# A helical minibinder for a Campylobacterota c-type cytochrome

The target was a c-type cytochrome from Campylobacterota, possibly a single domain of a larger protein. Its binding site spanned two helical segments and the loop region following the first, mixing lysines with patches of leucine, methionine and alanine.

Target sequence: MKKLAVLTLAAATAVTLMAADGAALYKKCAGCHGMHGEKKALGKSAPIKGWSKEKLVEALKGYKAGTRNVYGMGALMKGQVANLSDADIEALADYISKL

Starting minibinder, 93 residues: SEYEKKLFDVVSDINIEAFKLMEKENKKIKSEDAKKKSIAELSNFIKILRNTVIKIIDKGVDVDSFSIKNKKYKKLFKKFKKKVKEVVKEHNQ

This is the structural model for those sequences.
């Protein structure tokens, strides 16, 4: 009984050590999108404040893949998000959705 | 913080100026490869500005320890450093 509970706790702890840091990732976005997603990026794009996590994941994946080109910004946004992993995108989208 | 917001506002303002400079230049460019290169240069400049501000916030480094190689954006980077110094000076008073 007690040995099983200890193994379960250790496994859960190991999973959490690999979580991406959405707040740290967002610092790289704040110069264009504002600290709270409130700015029109480069004076052009709609603010991202108020977007759902699911909408943000879709948009970020589209920019990374080079298939999204909203406001003619696809090439610039691809350059900004090209190195984000799927886990990074999930963490970033979750963080932005809560702004 | 108000300090962090003011620093990122400087980045935002300079990013807008750099984007307008790139747009003006690209109207004269006919080659799609040259346009892609121009956009990549802007993307790199945007990264330099935000990374500089992040280091100032996290580590308190002097903005004058930073420089850029791209001659196209050298004047705007000088303007950026001046505005950052104004924000840092206000914060330290």
């Amino acid at each position: 009984m007690k040995k099983l509970a200890v193994l379960t706790l250790a496994a859960a702890t190991a999973v959490t050590l690999m979580a991406a840091d959405g707040a740290a990732l967002y610092k790289k976005c704040a110069g264009c999108h504002g600290m709270h997603g409130e700015k029109k990026a480069l004076g052009k794009s709609a603010p991202i404040k108020g977007w759902s996590k699911e909408k943000l994941v879709e948009a970020l994946k589209g920019y990374k893949a080079g298939t999204r080109n909203v406001y003619g910004m696809g090439a610039l946004m691809k350059g900004q998000v090209a190195n984000l992993s799927d886990a990074d995108i999930e963490a970033l989208a979750d963080y932005i959705s809560k702004l | 913080s108000e300090y962090e917001k003011k620093l990122f506002d400087v980045v935002s303002d300079i990013n807008i100026e750099a984007f307008k400079l790139m747009e003006k230049e690209n109207k004269k460019i006919k080659s799609e490869d040259a346009k892609k290169k121009s956009i990549a240069e802007l993307s790199n400049f945007i990264k330099i500005l935000r990374n500089t501000v992040i280091k100032i916030i996290d580590k308190g480094v002097d903005v004058d320890s930073f420089s850029i190689k791209n001659k196209k954006y050298k004047k705007l980077f000088k303007k950026f450093k001046k505005k950052v110094k104004e924000v840092v000076k206000e914060h330290n008073q």

The binder's first helix lay along target Ala30, Gly31, Met35, Lys39 and Leu42, while its second faced target Lys27, Lys28, Leu76 and Gln80. All statements about binding rest on computed assessments of predicted structures, not on measurements. Each trial modified the current lead, the best design up to that point, and was compared with it.

## The two contact helices

Trial 1 changed binder Glu4 to Gly, Glu23 to Leu and Ile39 to Phe. Glu4 had rested against target Met35, Glu23 had formed a salt bridge with target Lys44, and Ile39 had touched target Ala75 and Leu76. The combination was predicted to diminish binding. The salt bridge disappeared, and Gly4 and Phe39 only grazed Met35 and Leu76, respectively. Any of these losses could have been responsible.

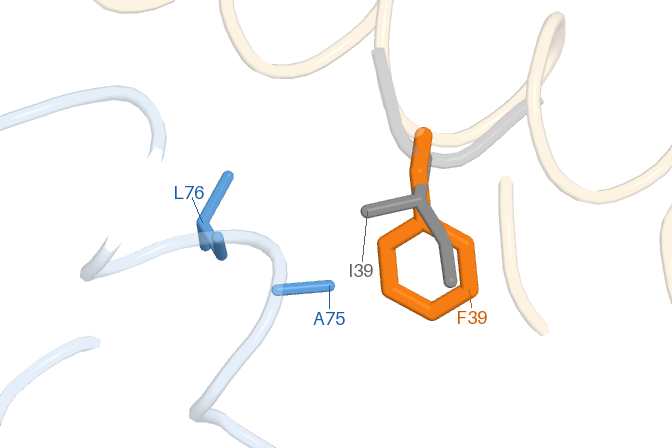
Ile39 to Phe beside target Ala75 and Leu76, with the old side chain gray, the new one orange and target residues blue. Dashes in these pictures mark polar contacts in a single prediction; the description keeps to bonds found in a majority of the models.

Trial 2 combined Phe8 to Met, Glu23 to Gln and Ser43 to Ala. Besides the salt bridge of Glu23, this involved the packing of Phe8 against target Ala30 and Met35 and the hydrogen bonds from Ser43 to target Gln80. The modelled interface deteriorated. Met8 kept both partners, but the salt bridge and hydrogen bonds vanished, along with some packing by binder Glu4, Ile39 and Lys47. The lost polar pairs were plausible causes, though no substitution could be singled out.

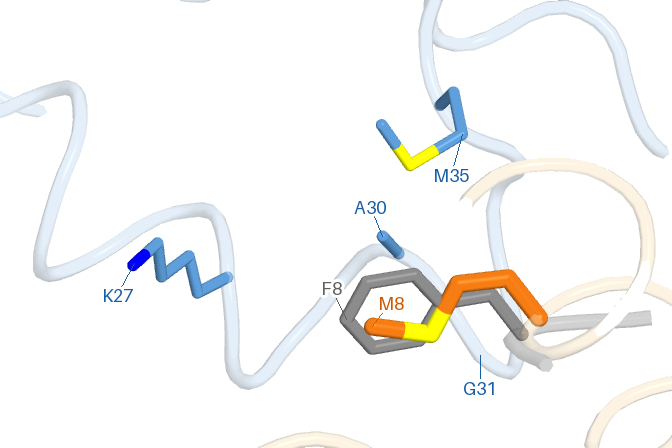
Phe8 to Met near target Lys27, Ala30, Gly31 and Met35.

In trial 3, binder Asp9, the salt-bridge partner of target Lys39, became Arg. This design was predicted to bind far more weakly. Arg9 found no stable partner, and binder Ser12 lost its packing against Lys39. Reversing the charge beside a lysine probably turned attraction into repulsion.

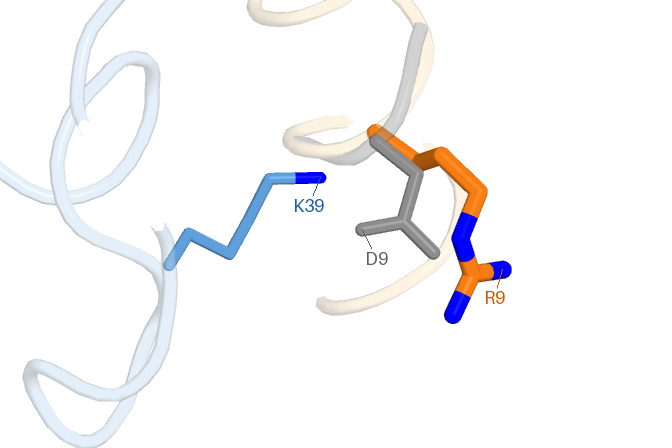
Asp9 to Arg with target Lys39.

Trial 4 changed Phe19 to Ile, where the binder's ring had touched target Leu42, Lys44, Met73 and Leu76. The substitution was predicted to be neutral and was not kept. Ile19 held all but Leu76, and binder Ile46 gained contact with target Leu42. This patch apparently accepted an aliphatic side chain as readily as an aromatic one.

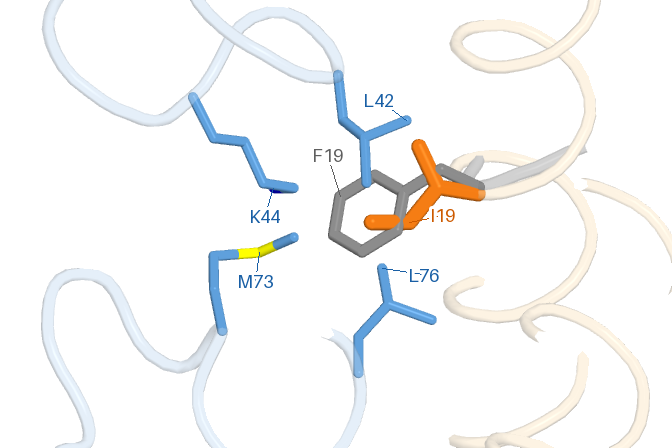
Phe19 to Ile among target Leu42, Lys44, Met73 and Leu76.

The binder's own Leu42, on the second helix, lay against target Leu76 and was replaced by Tyr in trial 5. The change was predicted to be strongly deleterious. No reliable binding arrangement emerged, so new contacts could not be read. A rigid ring with a polar tip may have been too much for this hydrophobic spot.

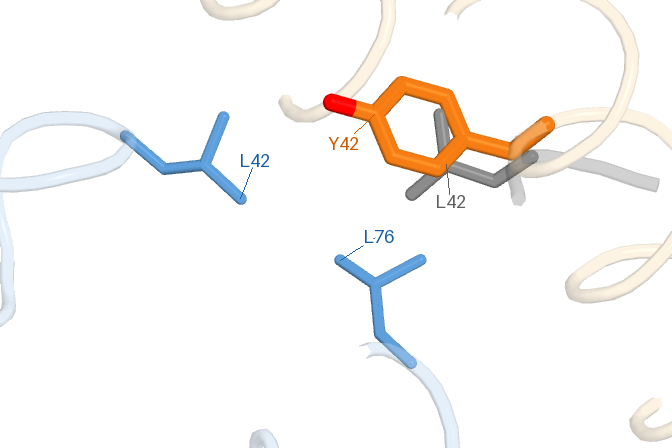
Binder Leu42 to Tyr near target Leu42 and Leu76.

Trial 6 changed Phe8 to His on its own, again at the contact with target Ala30 and Met35. It was expected to reduce affinity. His8 touched both residues, although binder Arg50 lost a hydrogen bond to the backbone of target Lys28. Histidine, like the methionine of trial 2, is smaller than phenylalanine and may have covered this nonpolar surface less effectively.

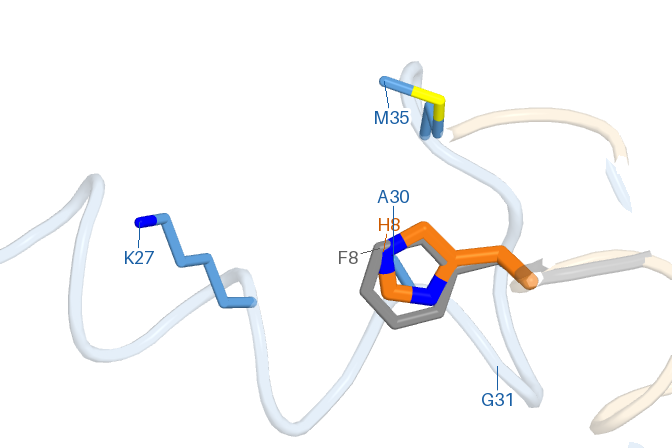
Phe8 to His alongside target Lys27, Ala30, Gly31 and Met35.

Binder Ile16 had nestled against target Leu42, and trial 7 converted it to Ser. The modelled interface deteriorated. Ser16 made only glancing contact with target Leu42 and Gly43, suggesting that a short polar side chain left the leucine poorly covered. The starting design was still the current lead.

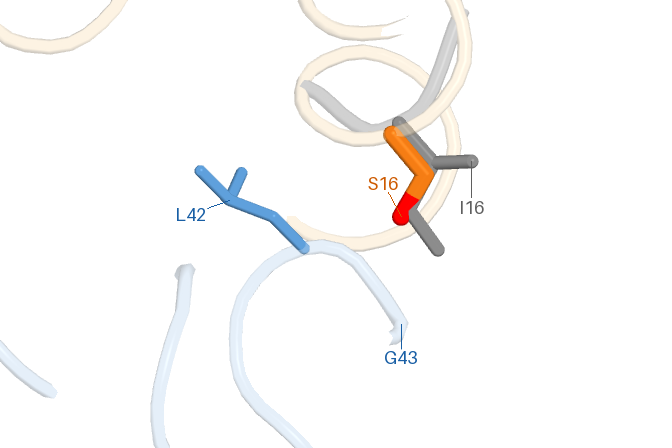
Ile16 to Ser opposite target Leu42 and Gly43.

## The rim and the face toward Lys28

Trial 8 changed Lys5 to Glu, at a binder position that had only brushed target Met35. This was predicted to boost binding, and the variant became the current lead. Glu5 packed against Met35, despite lying near the like charge of target Glu38. The closer packing may have helped, as may the removal of a positive charge from a binder facing many lysines.

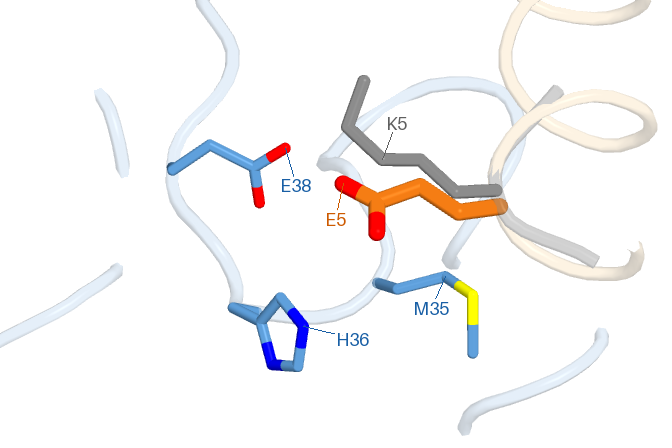
Lys5 to Glu near target Met35, His36 and Glu38.

In trial 9, binder Asp58, which paired with target Lys27, was lengthened to Glu. Predicted binding was essentially unchanged, so Asp stayed. Glu58 hardly touched the lysine, which suggested that this particular salt bridge contributed little as long as an acid remained nearby.

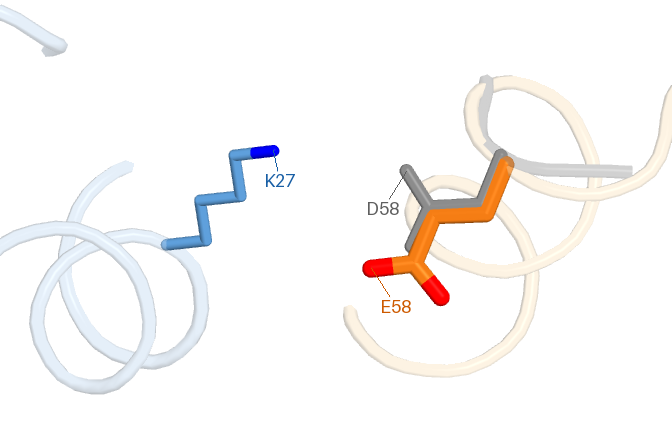
Asp58 to Glu with target Lys27.

Trial 10 changed Glu86 to Asp in the binder's third helix, where the glutamate had no consistent target contact. The substitution was predicted to be neutral and was set aside. Asp86 was just as uninvolved, and it carried the same charge.

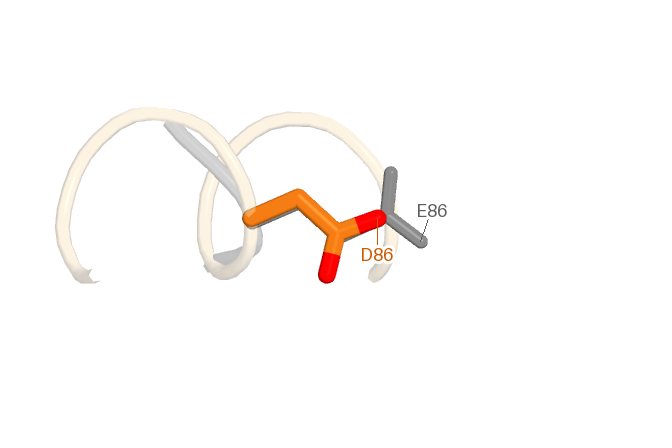
Glu86 to Asp, with no target residue close enough to show.

Binder Arg50 had packed against target Lys28 and formed hydrogen bonds to its backbone and to target Gln80. Trial 11 changed Arg50 to Phe, which was expected to reduce affinity sharply. The complex could no longer be modelled with confidence. A bulky ring may have fitted badly between these polar neighbours, but no dependable contacts were available to confirm that.

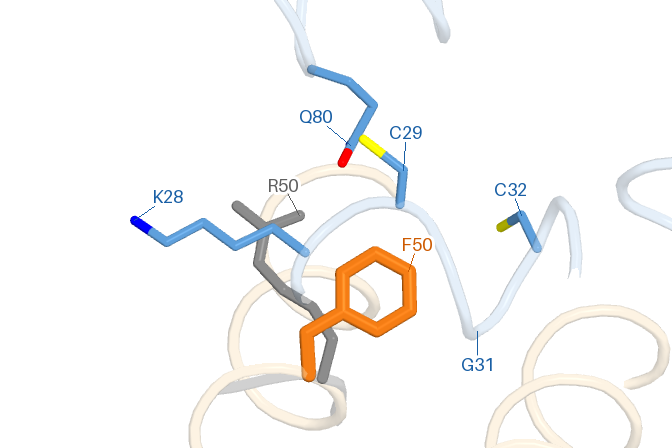
Arg50 to Phe near target Lys28, Cys29, Gly31, Cys32 and Gln80.

Trial 12 changed Val61 to Ala in a binder loop that made no lasting target contact at this position. The modelled interface was about as good as before, and Val was retained. Ala61 also stayed clear of the target, which probably explained the indifference.

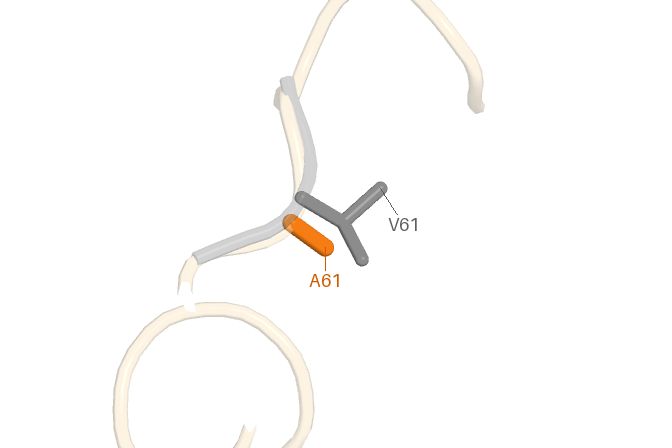
Val61 to Ala, with no target residue near enough to be drawn.

In trial 13, binder Arg50, with its links to target Lys28 and Gln80, became Lys. The variant was predicted to bind much more weakly. Yet Lys50 reproduced the packing and both hydrogen bonds, so the contacts did not explain the result. Keeping the charge and the partners was no guarantee of an equivalent interface.

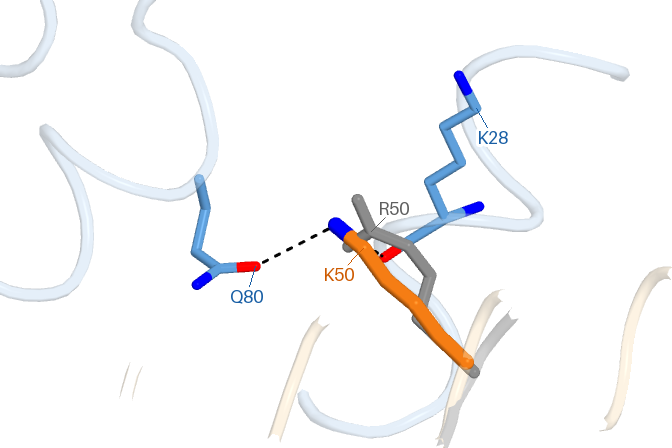
Arg50 to Lys between target Lys28 and Gln80.

## The second helix against Leu76 and Gln80

Trial 14 combined Lys36 to Leu, Leu42 to Met and Arg50 to Ser in the binder. Lys36 had lacked a regular partner, Leu42 had touched target Leu76, and Arg50 had bridged target Lys28 and Gln80. Together they were predicted to be beneficial, and all three entered the current lead.

Leu36 skimmed target Ala75, Met42 kept Leu76, and Ser50 only lightly touched Lys28. Meanwhile, binder Ser43 gained a hydrogen bond to the backbone of target Leu76, and binder Ile46 packed against target Cys32 and Gln80. A small residue at 50 may have let the helix settle closer, and two positive charges were gone, but no single substitution could be credited.

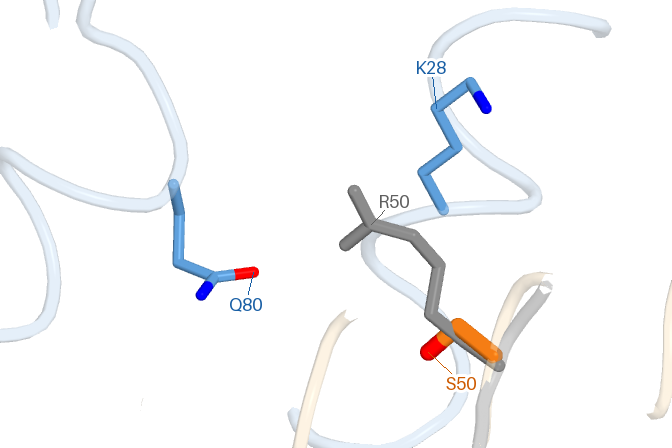
Arg50 to Ser with target Lys28 and Gln80.

Trial 15 changed Ser43 to Trp, replacing the binder's hydrogen-bond partner for target Gln80 and the Leu76 backbone. It was predicted to diminish binding severely. Trp43 packed against both residues without those bonds, while binder Ile39 lost target Ala75 and binder Ile46 lost target Cys32. The large ring probably displaced the helix, and new hydrogen bonds along the first helix did not compensate.

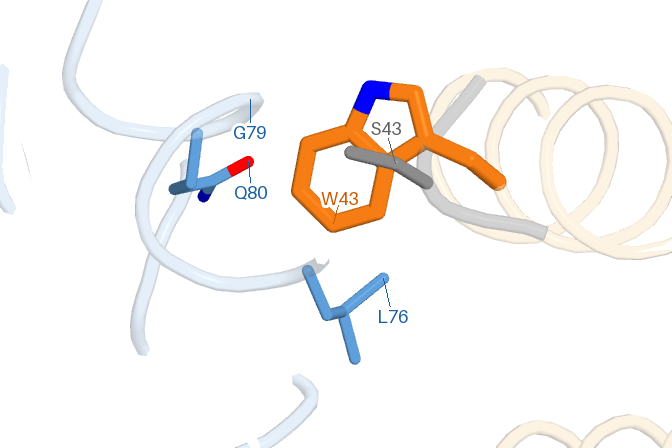
Ser43 to Trp near target Leu76, Gly79 and Gln80.

## Contacts around Gly31 and Ala75

Binder Ser12 touched target Lys39 and shared a backbone-to-backbone hydrogen bond with target Gly31. Trial 16 changed Ser12 to Ala, which was predicted to be neutral and was not adopted. Both contacts survived, and binder Asn15 gained a hydrogen bond to the Gly31 backbone. The serine hydroxyl thus appeared dispensable.

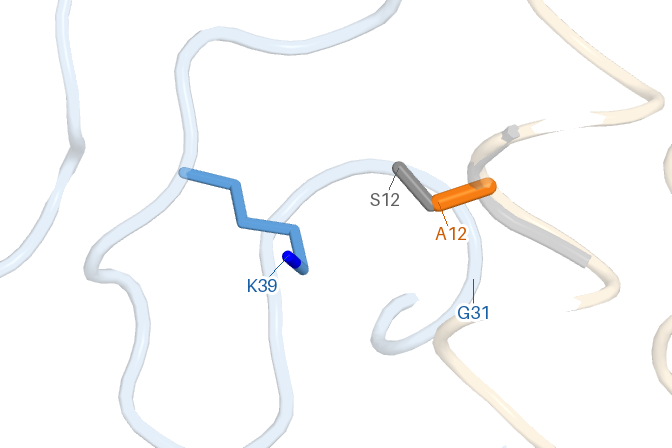
Ser12 to Ala beside target Gly31 and Lys39.

Trial 17 shortened binder Ile39, which lay against target Ala75 and Leu76, to Val. The modelled interface neither improved nor deteriorated appreciably, and Ile remained. Val39 held both contacts, although binder Ser43 lost its bond to the Leu76 backbone. Either compact, branched side chain seemed sufficient here.

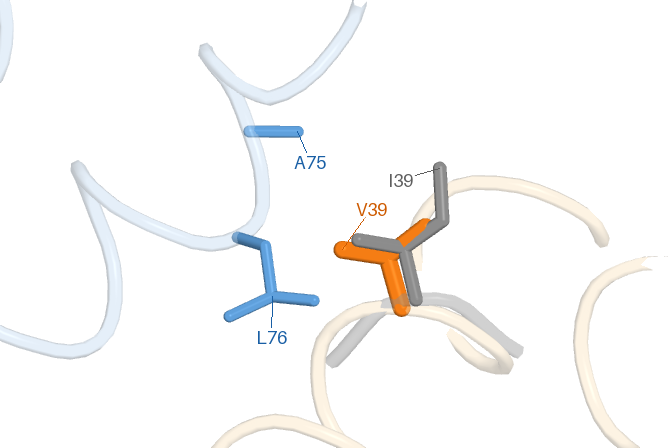
Ile39 to Val against target Ala75 and Leu76.

Trial 18 changed Ser12 to Tyr, again at the binder's contact with target Gly31 and Lys39. This was expected to enhance affinity, and it was carried forward. Tyr12 preserved the backbone bond, packed against target Gly31, Cys32, Lys39 and Lys40, and added a hydrogen bond to the Lys40 backbone. The ring probably filled space that Ser and Ala had left empty. Binder Asn15 again bonded to Gly31, but it had also done so in the neutral Ala variant, making that a less likely explanation.

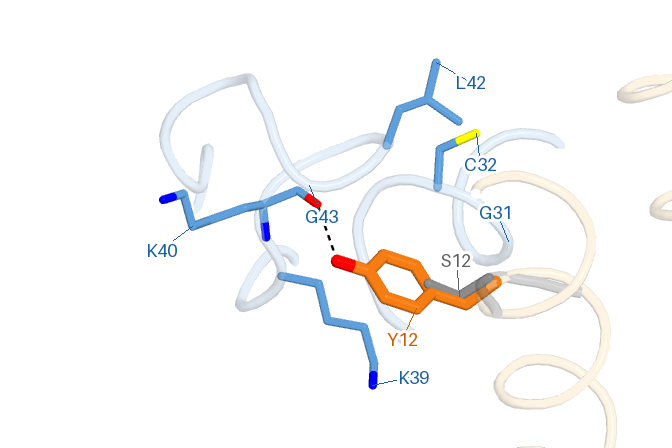
Ser12 to Tyr among target Gly31, Cys32, Lys39, Lys40, Leu42 and Gly43.

## What the target wanted from a binder

The best design came from trial 18 and carried Lys5 to Glu, Ser12 to Tyr, Lys36 to Leu, Leu42 to Met and Arg50 to Ser. Its interface was modelled with confidence, and it was predicted to bind far more tightly than the starting design.

Final sequence: SEYEEKLFDVVYDINIEAFKLMEKENKKIKSEDAKLKSIAEMSNFIKILSNTVIKIIDKGVDVDSFSIKNKKYKKLFKKFKKKVKEVVKEHNQ

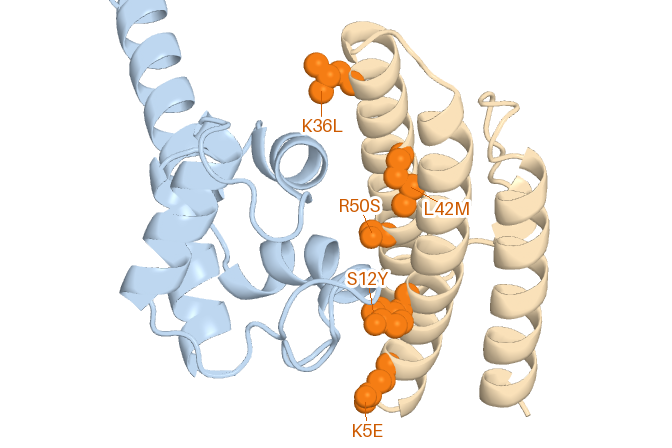
The final complex, with the target pale blue, the binder pale orange and the side chains that differ from the start shown as orange spheres.

On the first helix, the predictions favored Glu5 and Phe8 against target Met35, an acid at 9 for target Lys39, and Tyr12 reaching toward the target loop at Lys40. Binder positions 16 and 19 suited hydrophobic side chains over target Leu42, with Phe or Ile acceptable at 19.

On the second helix, they favored Ile or Val at 39 and Leu or Met at 42 against target Leu76, a small hydrogen-bonding residue at 43 for target Gln80, and Ile46 packed between the two target helices. Ser50 was favored in combination with Leu36 and Met42, the only setting in which it was tried.

The predictions weighed most heavily against a positive charge at binder position 9, large rings at 42, 43 and 50, and Lys at 50, and also disfavored His at 8 and Ser at 16. Size had to be judged site by site: an aromatic ring was predicted to help at 12, where there seemed to be room, and to hurt along the middle of the second helix.